Review of a minibinder against a betaproteobacterial lysozyme inhibitor

The target was a lysozyme inhibitor from Betaproteobacteria, possibly a single domain of that protein.

Target sequence: MKAASDGLCAGILASALMLTPWVATAQTSQTYLFDLLDQPAHRKAWNALFEGEEGVDAWLSGYAESRSGPANAGKLVTLGGVAHQVNTVCKAHACGDNLFVVLFSADGSQAWGLLLKDGKTERYFGHPDEQRKAALKAATRPE

Starting binder sequence: PLRFFERYFGDDGEWMREQFRDLLRRAREELRRTRGPDVSDEEVERQFRRKYYRQFRPYLPDDDQ

This is the structural model for those sequences.
């Protein structure tokens, strides 16, 4: 009976799990905003965040070209059962006062953002609903 | 040398150090995938400079740019 229970779990899932640990390890790190902006859907959604917006500093609106400054490896979060990608960047030499969080839909077709300026001014981009606003705010806090 | 690179990060240091170390690790893994497991530190440094150096440009002295 040992072989039967091992065979049931191991027969199908063991092959996937043996390969899956390598994939899971690769998934846990190393997706920065500059990586996402190499993908056409993410780049288009990123640019749309700032269209029609006034008073957006160049360090933020120009990030897709400069690719420079502090960035965190992103993570996946689930909102209402739907996966989203969260990434954070800040202004070089001024991170304490210039923090931006971006949230992408999993396919990159939509983006939402939160700029936290001077530690007190919150400005939302992309018209996030309350659930997405909460996710953006949560990402401004250290883990 | 890249190991002295962290001295440029100043008050942004903790965040930039994590990014720097992670991108060095990424460069090594990229080379190991394409060239095999015996990748030298010099090869990793060249890969990092080729692909990731501009991410750190705001922190570099002007004469190193």
């Amino acid at each position: 009976m040992k072989a039967a229970s091992d065979g049931l779990c191991a027969g199908i899932l063991a092959s996937a799990l043996m390969l899956t640990p390598w994939v899971a390890t690769a998934q846990t790190s190393q997706t920065y905003l500059f990586d996402l902006l190499d993908q056409p859907a993410h780049r288009k959604a990123w640019n749309a965040l700032f269209e029609g917006e006034e008073g957006v500093d160049a360090w933020l609106s120009g990030y897709a070209e400069s690719r420079s400054g502090p960035a965190n490896a992103g993570k996946l979060v689930t909102l209402g059962g739907v996966a989203h990608q969260v990434n954070t960047v800040c202004k070089a030499h001024a991170c304490g006062d210039n923090l931006f969080v971006v949230l992408f839909s999993a396919d990159g077709s939509q983006a939402w953002g939160l700029l936290l300026k001077d530690g007190k001014t919150e400005r939302y981009f992309g018209h996030p609903d309350e659930q997405r606003k909460a996710a953006l705010k949560a990402a401004t806090r250290p883990e | 040398p890249l190991r002295f690179f962290e001295r440029y990060f100043g008050d942004d240091g903790e965040w930039m150090r994590e990014q720097f170390r992670d991108l060095l690790r990424r460069a090594r893994e990229e080379l190991r995938r394409t060239r095999g497991p015996d990748v030298s530190d010099e090869e990793v440094e060249r890969q990092f400079r080729r692909k990731y150096y501009r991410q750190f440009r705001p922190y570099l002295p002007d004469d190193d740019q």

All structures and binding effects described here were computed, and none was measured.

Variant 1. The starting binder, as the first incumbent, received Trp15→Tyr and Tyr59→Gln. Trp15, in helix 2, had covered a target patch including Pro70, Ala71, Asn72, Thr88, Cys90 and Leu99, while Tyr59, in helix 3, lay against the target's Pro70, Ala92 and His93. The pair was predicted to destabilize the complex and was dropped. Tyr15 reached only the target's Cys90 and Cys95, and Gln59 only His93. Both had lost Pro70, so poorer coverage of this nonpolar surface was a likely cause.

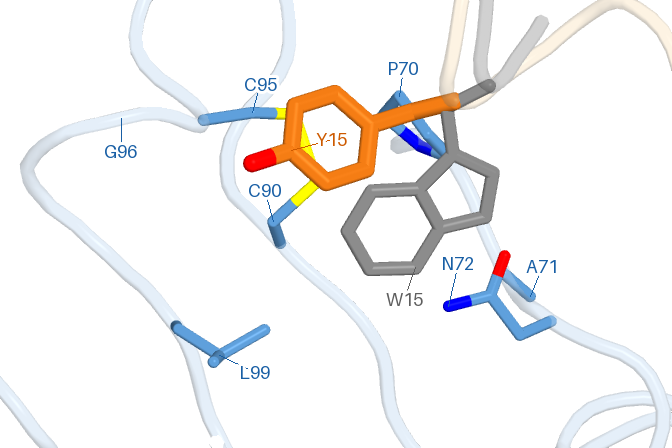
Trp15→Tyr near the target's Pro70, Cys90, Cys95 and Leu99, with the old side chain gray, the new one orange and target residues blue. The close-ups each come from a single predicted structure, whose polar contacts are dashed; the description keeps to bonds found in a majority of the models.

Variant 2. Leu23→Ile, Arg54→Lys and Tyr59→Phe were combined. In helix 2, Leu23 had rested on the target's Tyr32 and Phe34; in helix 3, Arg54 met the target's Arg67, and Tyr59 its Pro70, Ala92 and His93. The predicted effect was strongly negative, and the incumbent stayed. The binder could not be placed reliably, leaving no new contacts to examine. Although all three substitutions were conservative, isoleucine branches closer to the backbone and phenylalanine lacks the hydroxyl, and either difference might have mattered.

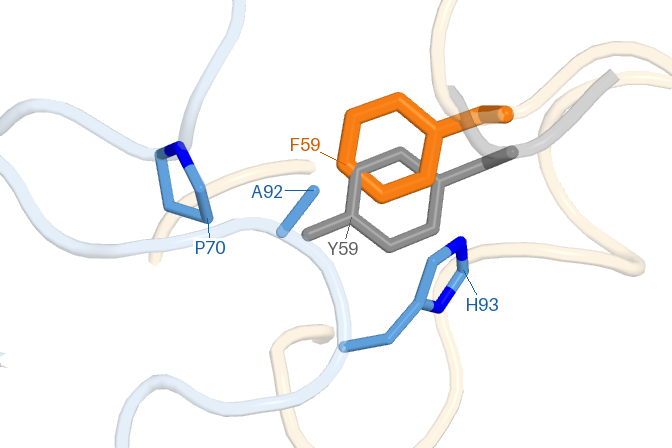
Tyr59→Phe beside the target's Pro70, Ala92 and His93.

Variant 3. Arg26→His was paired with Arg54→Lys. Arg26, in helix 2, had formed a salt bridge with the target's Asp35, hydrogen-bonded to its Gln30 backbone and leaned on its Tyr32; Arg54 adjoined the target's Arg67. This combination was predicted to be very damaging and was discarded. Its binding mode was uncertain. Histidine is shorter than arginine and mostly neutral, so it plausibly could not maintain the salt bridge.

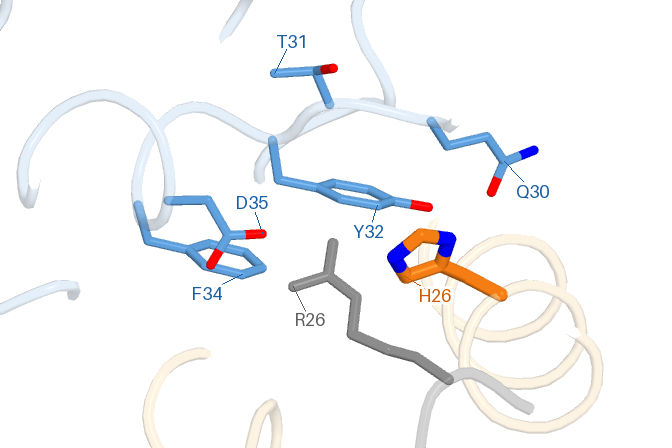
Arg26→His with the target's Gln30, Tyr32, Phe34 and Asp35.

Variant 4. The substitutions were Asp12→Asn, Glu29→Pro and Gln55→Met. Asp12, in the loop before helix 2, had hydrogen-bonded to the target's His93 backbone and touched its Cys95. Gln55, in helix 3, met the target's Phe34 and Arg67 and bonded backbone to backbone with its Gly69, whereas Glu29 had no consistent partner. Together they were predicted to destabilize the complex severely and were rejected. No dependable arrangement emerged. Possible causes included the lost charge at position 12 and a proline disrupting helix 2.

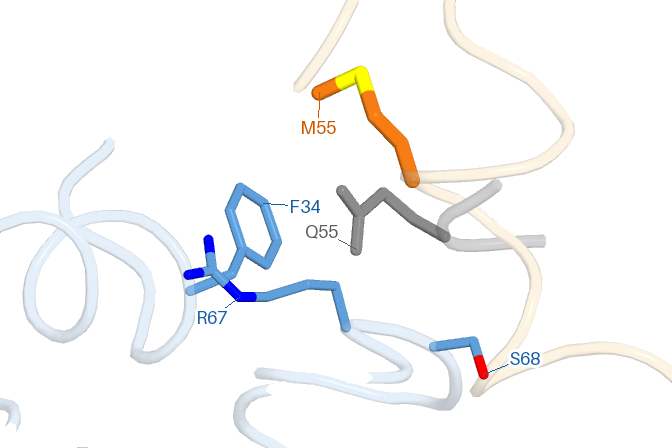
Gln55→Met, overlaid on the incumbent's pose, with the target's Phe34, Arg67 and Ser68.

Variant 5. This variant carried Asp12→Gln, Gln19→His and Glu29→Asp. Asp12 had engaged the target's His93 and Cys95, and Glu29 made no lasting contact. Gln19, in helix 2, touched the target's Tyr32 and hydrogen-bonded to its Ala71 backbone. The set was predicted to be very harmful, so nothing was kept. With the docking unresolved, the explanation was speculative: a longer, neutral residue might have fitted poorly at position 12, or a rigid ring at position 19.

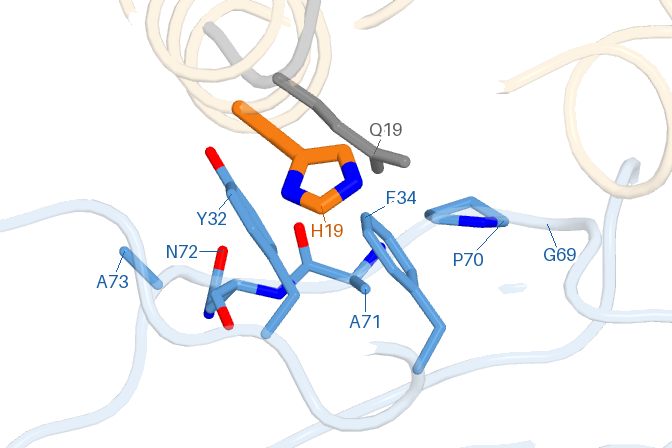
Gln19→His, overlaid on the incumbent's pose, near the target's Tyr32, Pro70 and Ala71.

Variant 6. Met16→Ala and Leu23→Glu both altered helix 2, where Met16 had contacted the target's Pro70 and Leu23 its Tyr32 and Phe34. A large negative effect was predicted, and the incumbent stood. No trustworthy complex was obtained. Glutamate would have brought a negative charge against aromatic rings and near the target's Asp35, making it the likelier culprit.

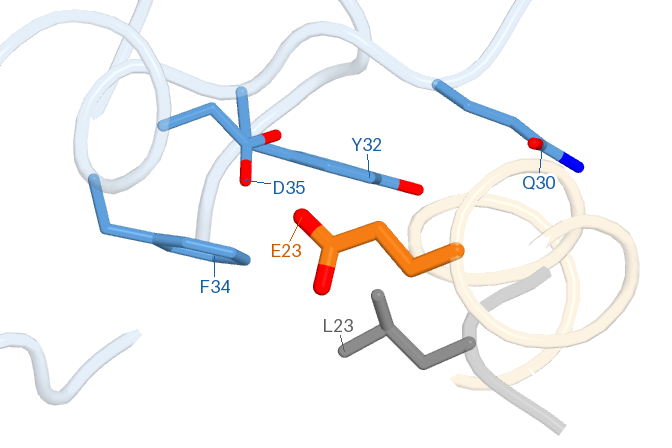
Leu23→Glu, overlaid on the incumbent's pose, with the target's Tyr32, Phe34 and Asp35.

Variant 7. Trp15→Phe was combined with Met16→Ala. Trp15 had spanned the target's Pro70 to Asn72, Thr88 to Cys90, and Leu99, with Met16 also on Pro70. The pair was predicted to stabilize the complex, and this variant became the incumbent. Phe15 retained that patch apart from Val89, while Ala16 only grazed Pro70. The binder's Asp12 gained contact with the target's Ala92 and a hydrogen bond to its Ala94 backbone, although Gln55 lost its bond to the target's Gly69. The smaller side chains may have let the binder's loop settle closer, but neither could be credited alone. Alanine was evidently acceptable here, which strengthened the case against Glu23 in variant 6.

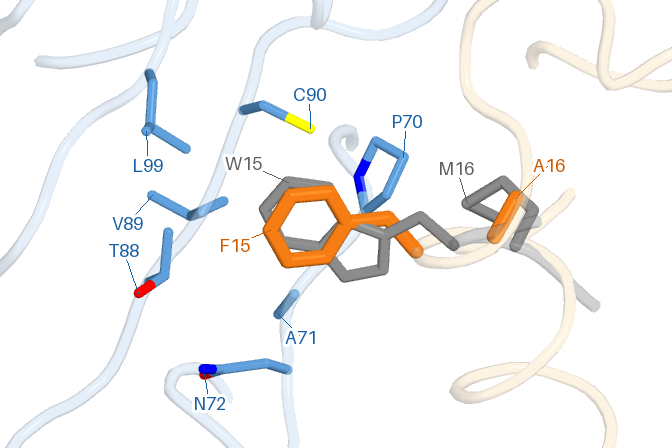
Trp15→Phe and Met16→Ala against the target's Pro70, Ala71, Asn72, Thr88, Cys90 and Leu99.

Variant 8. Asp12→Asn and Phe15→Tyr came next. Asp12 had been hydrogen-bonding to the backbone of the target's His93, Ala94 and Cys95, and Phe15 occupied the patch around its Pro70, Cys90 and Leu99. These substitutions were predicted to be highly damaging and were not retained. The binder's position was poorly defined. Asparagine would probably accept bonds from backbone NH groups less well than a carboxylate, and tyrosine would add a hydroxyl to a largely nonpolar site. Each had already appeared in a rejected variant, so both remained suspect.

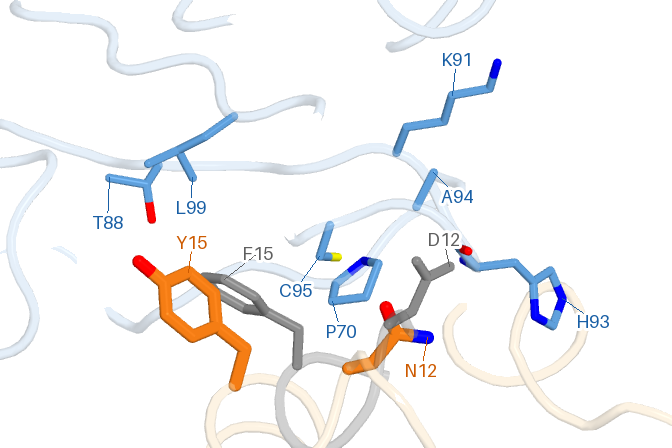
Asp12→Asn and Phe15→Tyr near the target's Pro70, His93, Ala94, Cys95 and Leu99.

Variant 9. Ala16→Thr and Leu23→Met replaced residues that had, respectively, brushed the target's Pro70 and rested on its Phe34. The predicted effect was sharply negative, leaving the incumbent in place. No reliable binding geometry was found. Threonine suits helices less well than alanine, and methionine is more flexible than leucine. Together with variants 2 and 6, this suggested that leucine's particular shape might matter at position 23.

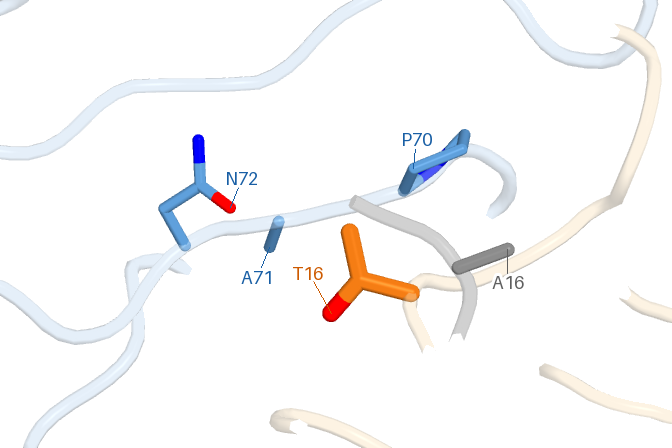
Ala16→Thr beside the target's Pro70, Ala71 and Asn72.

Variant 10. Glu18→Pro and Arg26→Glu were introduced into helix 2. Glu18 had only marginal contact with the target's Tyr32, while Arg26 bonded to its Gln30 backbone and paired with its Asp35. Severe destabilization of the complex was predicted, and the variant was set aside. Its placement on the target was unclear. The charge reversal could have repelled Asp35, and a proline beyond the first turn could have distorted the helix.

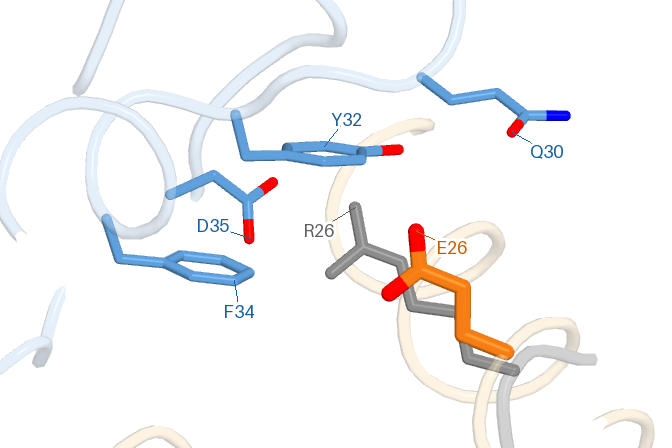
Arg26→Glu, overlaid on the incumbent's pose, with the target's Gln30, Tyr32 and Asp35.

Variant 11. Glu14→Pro, Gln19→Met and Arg54→Lys were made together. Glu14 had no regular target partner, and Gln19 touched the target's Tyr32 and Pro70 and bonded to its Ala71 backbone. Arg54 contacted the target from Glu65 to Ser68, with its positive charge close to that of Arg67. The combination was predicted to be advantageous and became the incumbent. Met19 lay against Tyr32, Pro70 and Ala71, while Lys54 kept a bond to the Glu65 backbone and touched Arg67 without the close approach of charges. The binder's Leu23 and Arg26 regained the target's Tyr32, and its Tyr52 reached the target's Phe34, although Arg26 lost its salt bridge. Better nonpolar contact and less repulsion were plausible reasons. Pro14 stayed off the interface, in the first turn of helix 2, where proline is readily accommodated. Lys54 now seemed unlikely to explain variants 2 and 3 by itself.

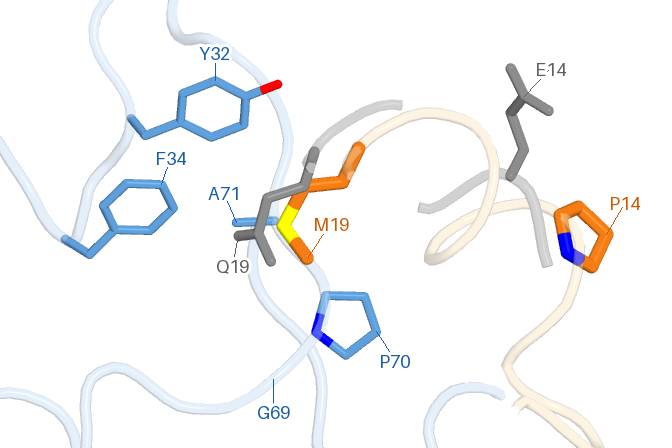
Gln19→Met and Glu14→Pro, with the target's Tyr32, Phe34, Pro70 and Ala71.

Variant 12. Asp22→Tyr accompanied Pro58→Arg. Asp22, in helix 2, had hydrogen-bonded to the target's Tyr32; Pro58, in helix 3, sat against the target's Ala92 and bonded through its backbone to His93. The pair was predicted to be very harmful and was abandoned. The complex could not be modelled with any certainty. Both replacements were much bulkier and may have crowded the interface, and Tyr22 also removed the carboxylate that had engaged Tyr32.

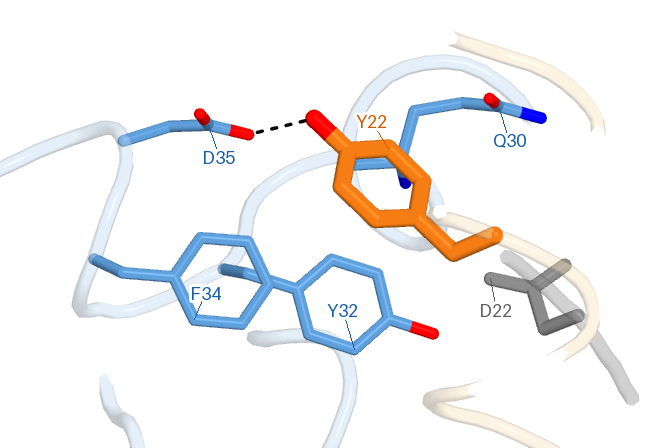
Asp22→Tyr near the target's Gln30, Tyr32, Phe34 and Asp35.

Variant 13. Gln55→Phe and Pro58→Ser both changed helix 3. Gln55 had touched the target's Phe34 and bonded to its Arg67 backbone, and Pro58 met its Ala92 and His93. The predicted effect was heavily negative, and the incumbent remained. Phe55 contacted Phe34 and Arg67 and made a backbone bond with the target's Gly69. Ser58 kept the His93 bond and added one to the target's Ser68, but lost Ala92. These contacts did not explain so large a penalty, though losing proline's rigidity may have contributed.

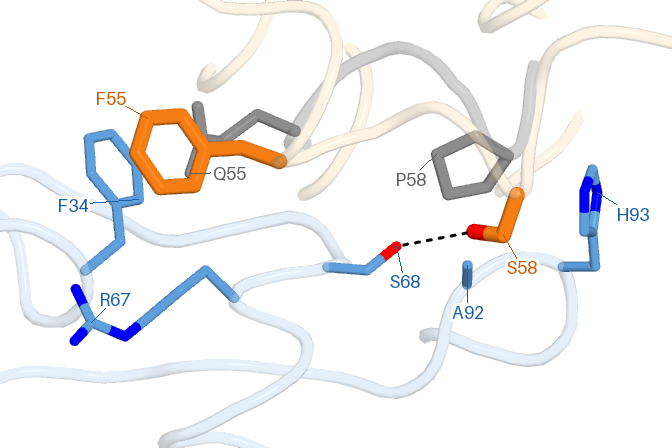
Gln55→Phe and Pro58→Ser with the target's Phe34, Arg67, Ser68, Ala92 and His93.

Variant 14. The substitutions were Asp12→Glu, Asp22→Asn and Gln55→Asn. Asp12 had bonded to the target backbone from His93 to Cys95, Asp22 to the target's Tyr32, and Gln55, which lay beside the target's Phe34, to the Arg67 backbone. They were predicted to destabilize the complex greatly and were not carried forward. Glu12 engaged only His93, Asn22 bonded to Tyr32 and the target's Asn72, and Asn55 stayed beside Phe34 and Arg67. The binder's Phe15 lost the target's Pro70, Ala71 and Asn72, while Ala16 and Met19 found new partners, suggesting that helix 2 had shifted. Since Glu12 preserved the charge but not the backbone bonds, length probably mattered at that position too.

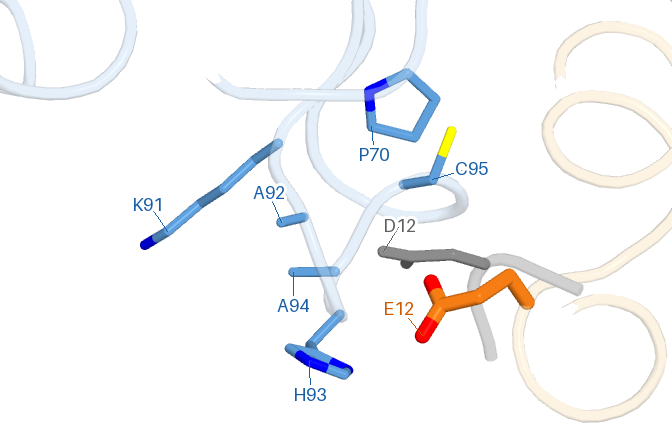
Asp12→Glu beside the target's Pro70, Ala92, His93, Ala94 and Cys95.

Variant 15. Phe4→Trp, in helix 1, was paired with Gly13→Ala, at the start of helix 2. Neither original residue had a persistent target contact. The pair was predicted to be helpful, making this variant the incumbent. Both new side chains also stayed clear of the target. The binder's Arg26 recovered its salt bridge with the target's Asp35, and Lys54 and Gln55 gained the target's Ser66 and Arg67, respectively, while Phe15 lost Ala71, Asn72 and Thr88. The benefit was presumably indirect, perhaps through alanine steadying the helix or tryptophan improving the binder's internal packing.

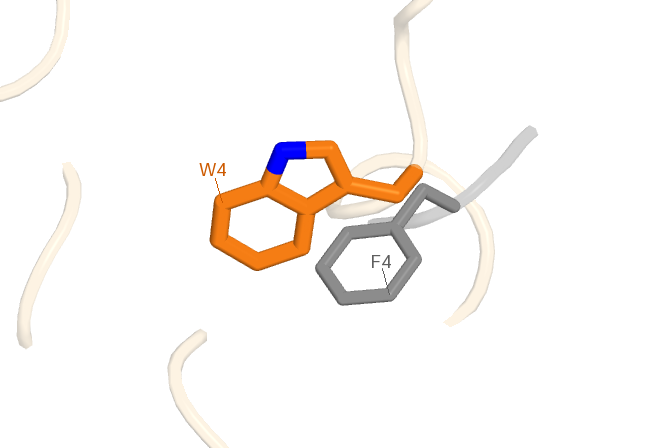
Phe4→Trp, with no target residue close enough to be drawn.

Variant 16. Met19→Gln and Lys54→Arg restored two starting residues. Met19 had covered the target's Tyr32, Pro70 and Ala71, and Lys54 had bonded to its Glu65 backbone and touched Ser66 and Arg67. The reversal was predicted to be harmful and was rejected. Gln19 regained the Ala71 backbone bond, but both it and Phe15 lost Pro70, and Arg54 again brought its charge close to Arg67. This suggested that Met19, Lys54 or both had contributed to the predicted gain in variant 11.

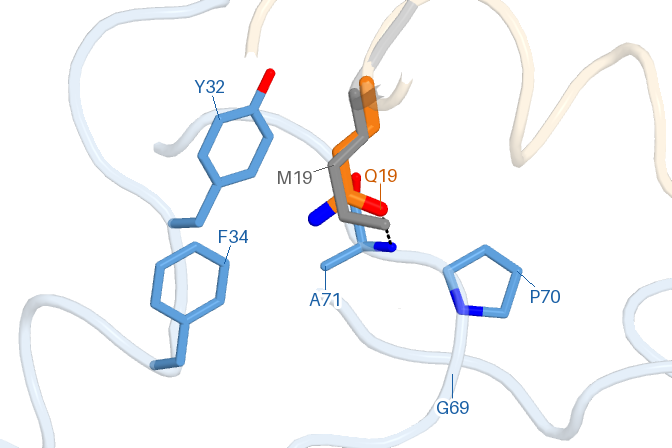
Met19→Gln with the target's Tyr32, Phe34, Pro70 and Ala71.

The best design overall was variant 15, which carried Phe4→Trp, Gly13→Ala, Glu14→Pro, Trp15→Phe, Met16→Ala, Gln19→Met and Arg54→Lys. It was predicted to form a much more stable complex than the starting binder, with a confidently modelled interface.

Final binder sequence: PLRWFERYFGDDAPFAREMFRDLLRRAREELRRTRGPDVSDEEVERQFRRKYYKQFRPYLPDDDQ

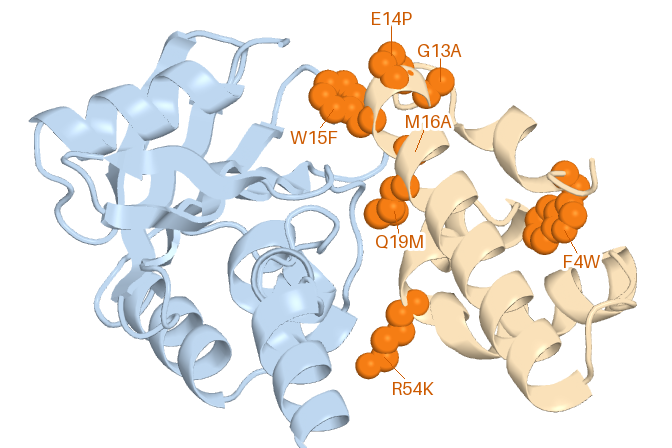
The whole final complex, with the target pale blue, the binder pale orange and side chains that differ from the start as orange spheres.

Because every variant combined substitutions, preferences at single positions remained inferences. The predictions favored nonpolar coverage of the target's Pro70 and its surroundings by the binder's Phe15, Ala16 and Met19, with Tyr59 and Pro58 extending the contact to the target's Ala92 and His93. They favored a short carboxylate, Asp12, against the target backbone at His93 and Cys95. Around the target's Tyr32, Phe34 and Asp35, they favored the binder's Asp22 as a hydrogen-bond partner, Leu23 as a nonpolar contact and Arg26 as a long positive side chain. Beside the target's Arg67, the preferred residues were Gln55 and, tentatively, lysine over arginine at position 54.

The predictions argued against tyrosine at binder position 15, acidic residues at 23 or 26, and prolines beyond the first turn of helix 2. Every variant that replaced Asp12, Asp22, Leu23, Arg26, Gln55, Pro58 or Tyr59 was predicted to destabilize the complex, even when the substitution was conservative. The computed gains came with those residues intact and with changes in helix 1, the early turns of helix 2 and position 54.